A nanobody against a bacterial PqqD family protein

The nanobody covers a face of this PqqD family protein built from beta strands and an adjoining loop, where isoleucines and phenylalanines lie among charged and polar side chains. All structures and outcomes here are computed predictions, untested by experiment.

Target: MRRFNQGYFQKAGYSTQKRKGMTDPVYKQNKEVIFRQEQEEAILFNPDNSDIVFINSTGCFIWDLCNGKNSQKDIIDTMLNEFDTTKDKAEEDLSKFLSDLESRKFVEKVQ

Starting nanobody: DVQLQASGGGSVQAGGSLRLSCVASQNLSIFFALGWYRQVPGSQRERVALILDDYTKYAGSVEGRFTISRDNAKNSIYLQMNNLKPEDSAVYYCRAQGRNDYWGQGTQVTVSS

Co-folded model of the target and the binder:
Amino acid sequence: MRRFNQGYFQKAGYSTQKRKGMTDPVYKQNKEVIFRQEQEEAILFNPDNSDIVFINSTGCFIWDLCNGKNSQKDIIDTMLNEFDTTKDKAEEDLSKFLSDLESRKFVEKVQ
Amino acid sequence: DVQLQASGGGSVQAGGSLRLSCVASQNLSIFFALGWYRQVPGSQRERVALILDDYTKYAGSVEGRFTISRDNAKNSIYLQMNNLKPEDSAVYYCRAQGRNDYWGQGTQVTVSS
């Protein structure tokens, strides 16, 4: 069972105080975002606003699941099968991560 | 640490051309995105050109007139500026984005009508 990393950004450089609602949105990668794998981390670059973010291995796992078909619930179920974590912890961390990526235009809601 | 040295600015009449150069103190391969920005006093710095691997993007106001390019062997980024207009007058800055974000010190371009 893989170790669950708290937070999904490399270098713990983000802070979020957002409280999620009771929605289950579906996210997809913004097709203009450039993804580059760098060993155990990756880079997302948005060429529209020149924003850049480094994500760790858990963040890469979530990024791959942002395909326009997986709800947050679907992603959490996959995480619980892959990682040694709890549902409540995965829900909280995932909601913060996806909200931050959306606000920075790396992902977008489909439904 | 990385240093970016911009040069090639100057005064030119409208319709003229200039080529800006930016020399990095390290290999350009350590960066993910390279760009040219410009700023007039009292305004925010605006991106005029971006290059990342095979991808380029230009501000609408300069598209078709400006060309960004790179020469990895010379650790250099270029901006060819053709058909210059008075509204292109600004300080031009190169930018290199990687793990860290670096800016050149700027080079003044002045286009007179």

Numbering runs sequentially along each chain, without an antibody scheme. Initially, binder F32, A33, L50 and L52 meet a hydrophobic patch formed by target I34, I43, F45 and I52. Binder D53, K57 and R99 form salt bridges with target R36, D48 and E41, respectively. Each design mutates the template, the best binder so far, and is compared with it.

1. With A33S in CDR1, L50V in CDR2 and R95I in CDR3, the binder is predicted to grip the target far worse. No reliable pose emerges. Binder A33 and L50 normally pack against target F45, L50 also reaches target P47, and R95 grazes target S50. A more polar, shorter cover may suit F45 poorly, but the mutations cannot be judged separately.

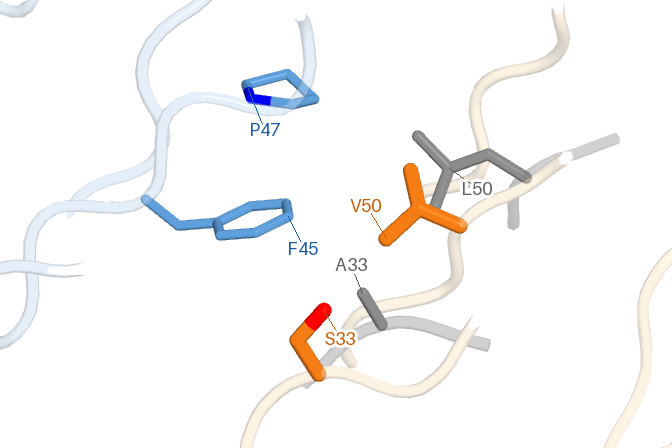
L50V and A33S beside target F45 and P47, with old side chains gray, new ones orange and target residues blue. Only one of the repeated predictions is pictured each time, with dashes for its possible hydrogen bonds; the description keeps to bonds found in a majority of the models.

2. For A33G with the CDR2 mutation Y55F, the predicted effect on binding is strongly unfavorable. The complex has no dependable pose. Glycine removes the methyl group resting on target F45 and may loosen the backbone, while phenylalanine removes the hydroxyl from a ring lying on target P47.

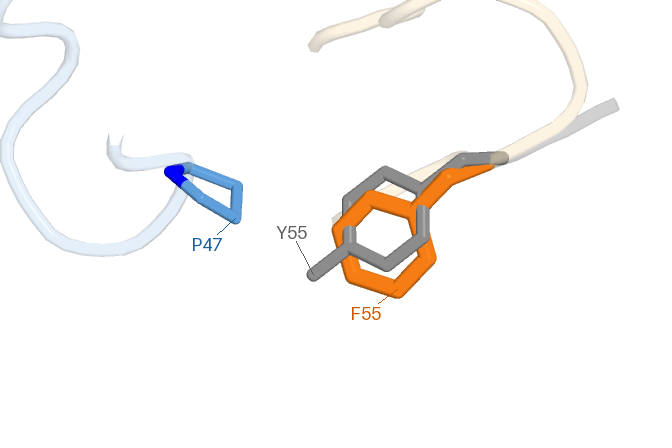
Y55F near target P47, with the variant laid onto the template's pose.

3. R95G alone yields a much looser binder in the prediction. Although the arginine only brushes target S50, its removal also costs the contacts of binder A33 with target F45, Y37 with target S50, and L50 with target P47. It may support the surrounding binder structure.

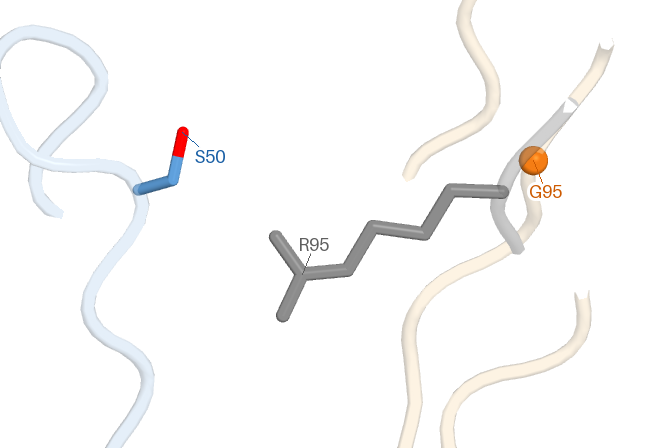
R95G beside target S50.

4. With G98Y in CDR3, the modelled grip improves. Glycine scarcely reaches target I52 and F54, whereas tyrosine packs against target I43 and F54 and hydrogen bonds to target E38. A ring with a polar tip seems suited to this boundary between hydrophobic and acidic surface. This design becomes the template.

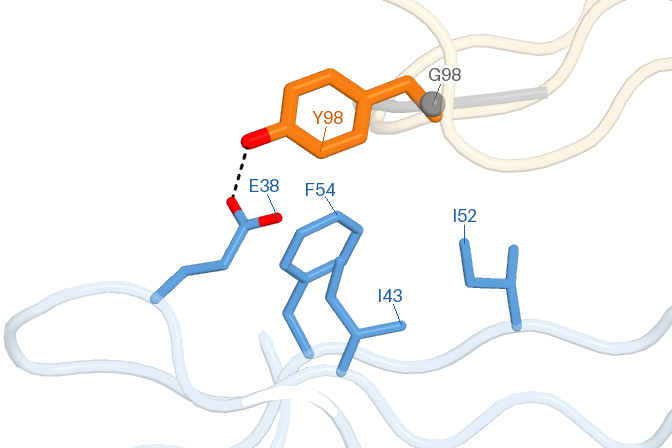
G98Y among target E38, I43, I52 and F54.

5. The computed effect of A33V is unfavorable for binding. Valine packs on target F45 as alanine does, but binder L50 loses target P47 while Q97 gains target I52. The added bulk may shift its neighbors in this template.

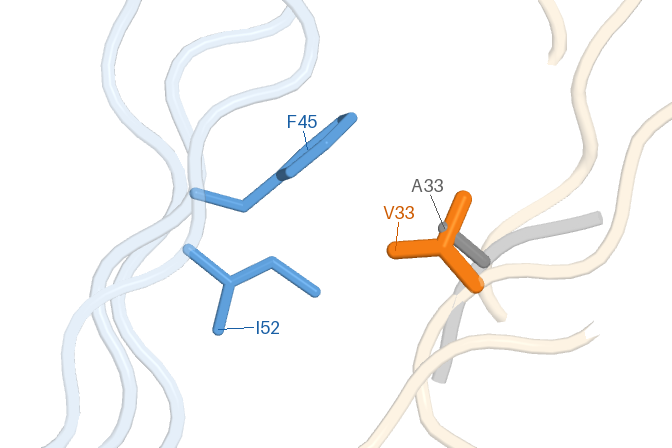
A33V with target F45 and I52.

6. I30R and L34M in CDR1, applied with Y55F, yield a binder predicted to match the template. Neither CDR1 position touches the target consistently, before or after. Binder F55 keeps the tyrosine's contact with target P47 but loses target I34. The template stays unchanged.

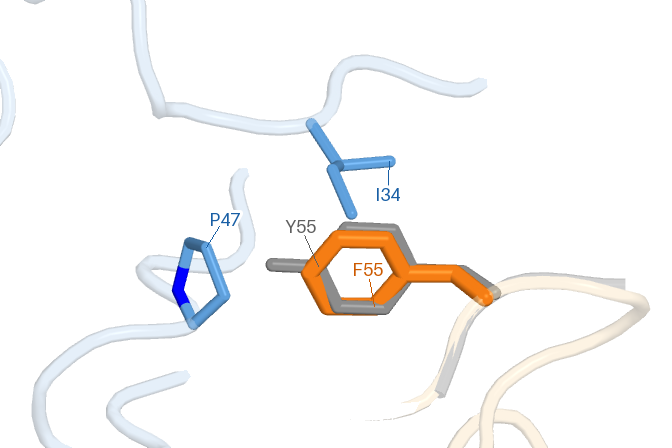
Y55F beside target I34 and P47.

7. With D53F and Y55F in CDR2, the predicted grip is far worse. No convincing pose remains. Binder D53 forms a salt bridge with target R36 that phenylalanine cannot replace. Since the preceding design tolerates Y55F, the lost aspartate is the likelier cause.

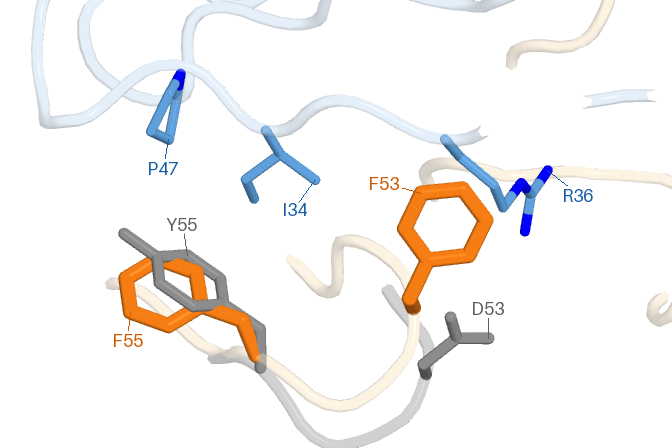
D53F and Y55F near target I34, R36 and P47, with the variant laid onto the template's pose.

8. Together, I30R, F31L and Q97R have a favorable predicted effect on binding. The pose shifts, engaging previously idle CDR1 positions. Binder L31 packs against target R36, Q37, E38, E41 and I43. Binder R30 lies on target E38 and hydrogen bonds to the backbone of target Q37, despite the like charge of target R36 nearby. Binder R97 exchanges glutamine's hydrogen bond to the target S50 backbone for packing on target I52. Binder F32 loses its packing, while D54 gains a salt bridge to target R36. All three mutations enter the template, sharing the credit.

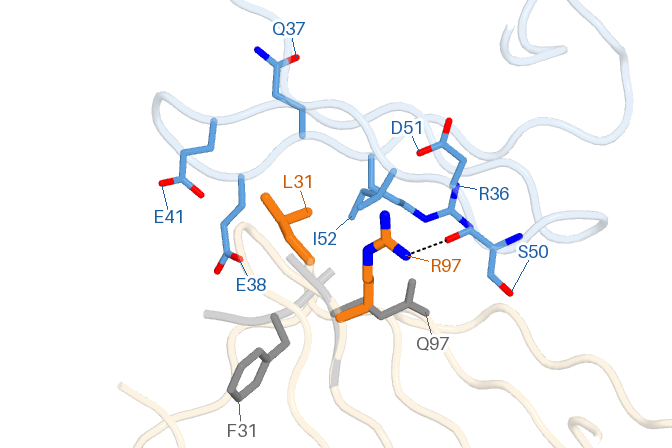
F31L and Q97R near target R36, Q37, E38, E41, S50, D51 and I52, with the old binder laid onto the new pose.

9. S29Y, L31D and D53E yield a much weaker predicted binder. Its placement is uncertain. Aspartate replaces leucine's packing with a negative charge near target E38 and E41, a plausible source of repulsion. Glutamate lengthens the partner of target R36, and tyrosine adds bulk where serine skims target E38, so either may contribute.

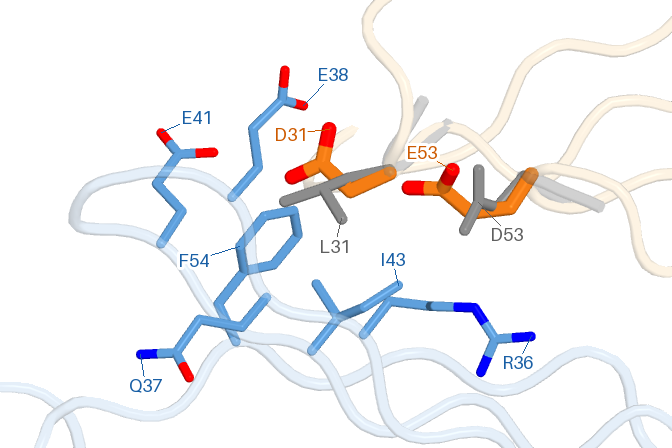
L31D and D53E near target R36, Q37, E38, E41, I43 and F54, with the variant laid onto the template's pose.

10. With R30K, L50F and K57N, the binder is expected to grip less well. Binder K30 preserves arginine's contacts with target Q37 and E38. In CDR2, however, F50 keeps target F45 but loses P47, and neutral N57 gives up the salt bridge to target D48. Binder A33 also leaves target F45. The CDR2 mutations look the more costly.

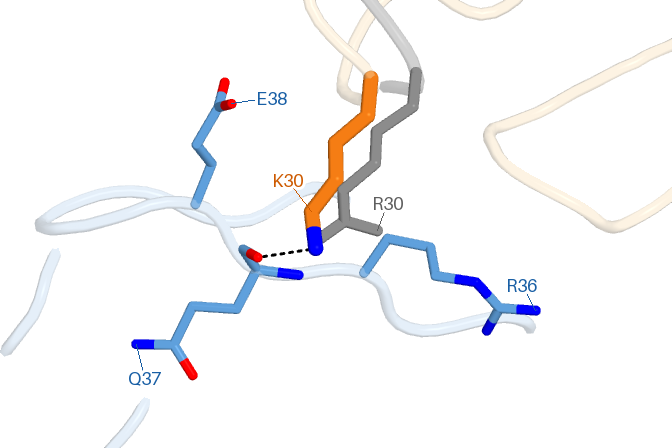
R30K beside target R36, Q37 and E38.

11. For D53Y with Y98V, the computed effect on binding is sharply unfavorable. The pose is unresolved. Tyrosine cannot form aspartate's salt bridge with target R36. Valine cannot supply the hydrogen bond that binder Y98 now makes to target E41, and offers target F54 less surface.

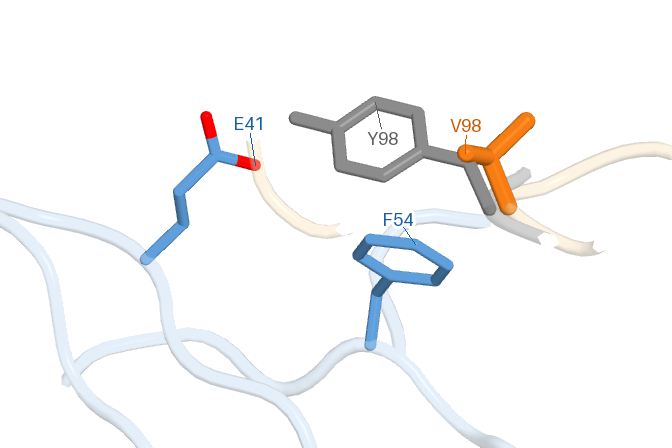
Y98V beside target E41 and F54.

12. L31F, R97Q and Y98G yield a far looser modelled binder. These reversions leave only I30R, and the pose shifts, restoring the packing of binder F32 and the bond from Q97 to the target S50 backbone. Binder R30 and F31 disengage, and G98 hardly reaches target F54. Arginine at position 30 evidently depends on other mutations to engage.

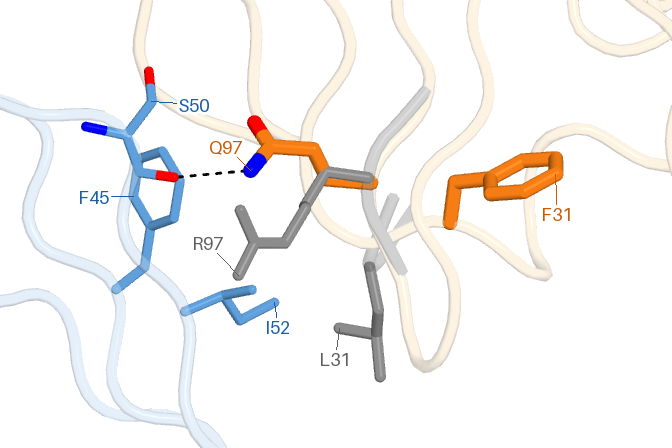
L31F and R97Q with target F45, S50 and I52, the old binder laid onto the new pose.

13. With A33V and the CDR3 mutation R99H, the predicted grip improves. Histidine replaces arginine's salt bridge to target E41 with a hydrogen bond, keeps target F54, and adds packing on target Q10 and A12. Binder V33 stays on target F45, while L50 again loses target P47. Valine's earlier setback suggests that histidine drives the gain, but the pose has since changed and may now suit valine. Both mutations join the template.

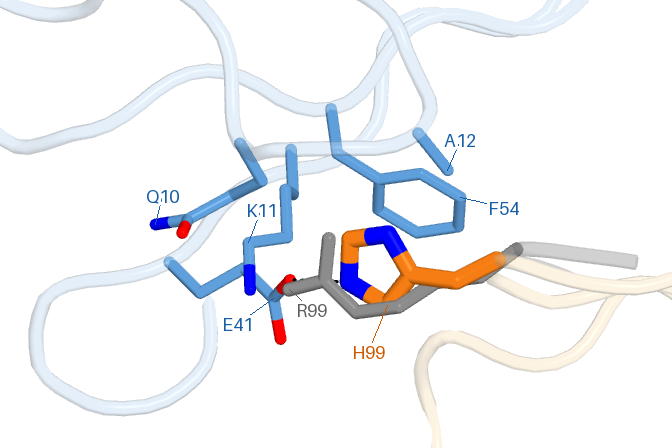
R99H among target Q10, K11, A12, E41 and F54.

14. The predicted effect of D54P with Y55R is highly unfavorable for binding. Proline forfeits a salt bridge to target R36 and constrains the CDR2 backbone. Arginine retains target I34 but loses the ring's packing on target P47. New contacts, including a salt bridge from binder R30 to target E38, apparently fail to compensate.

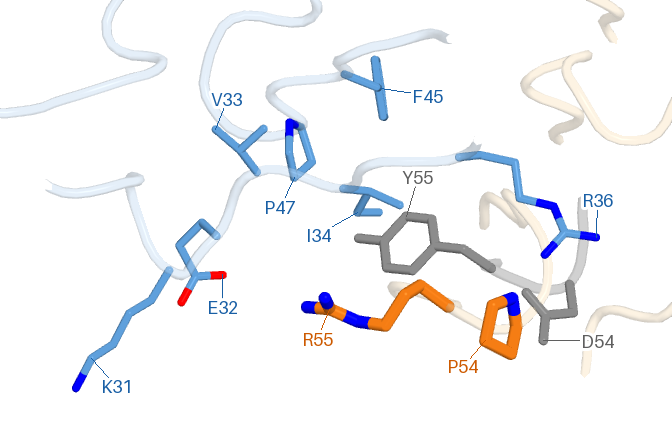
Y55R and D54P near target K31, E32, V33, I34, R36, F45 and P47.

15. S29D and V33A yield a binder predicted to be much looser. Binder D29 brings a like charge close to target E38, and A33 leaves target F45, merely grazing target I52. Binder L31 also loses target Q37 and E41. Repulsion, lost packing or both could be responsible.

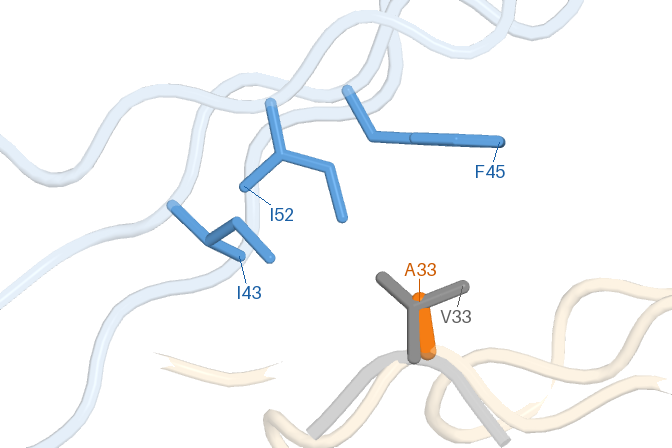
V33A with target I43, F45 and I52.

16. With Y55F alone, the computed grip is about the same. Phenylalanine packs on target I34 and P47 just as tyrosine does, so the hydroxyl appears dispensable. This points toward A33G as the problem in design 2, although that template differs. Tyrosine is retained.

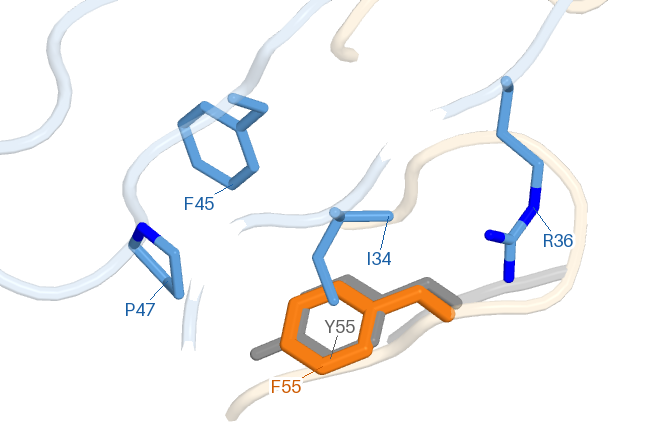
Y55F with target I34, R36, F45 and P47.

Design 13 is the best overall, carrying I30R, F31L, A33V, Q97R, G98Y and R99H. Its interface is modelled with confidence, and it is predicted to bind far better than the starting nanobody.

Final nanobody: DVQLQASGGGSVQAGGSLRLSCVASQNLSRLFVLGWYRQVPGSQRERVALILDDYTKYAGSVEGRFTISRDNAKNSIYLQMNNLKPEDSAVYYCRARYHNDYWGQGTQVTVSS

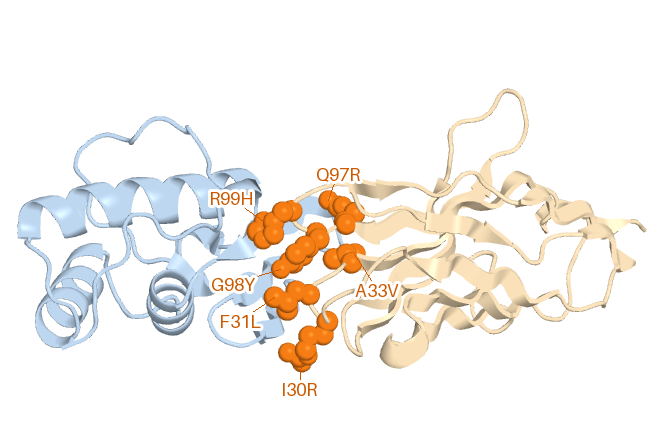
The final complex, with the target pale blue, the binder pale orange and side chains that differ from the start as orange spheres.

The predictions favor hydrophobic cover for target I34, I43, F45 and P47, supplied by binder V33, L50, L52 and an aromatic ring at position 55. They favor aspartates at binder positions 53 and 54 opposite target R36. Along the strand around target E38, the preferred arrangement has binder R30 and L31, accompanied by R97 on target I52. Target E41 and F54 suit rings that can both pack and hydrogen bond, as binder Y98 and H99 do.

The predictions also favor keeping binder R95, despite its slight direct contact, and probably K57 beside the target's P47–D48 loop. They argue against acidic residues at binder positions 29 and 31, glycine or serine at 33, and replacement of the CDR2 aspartates, though these warnings all come from designs with several mutations at once.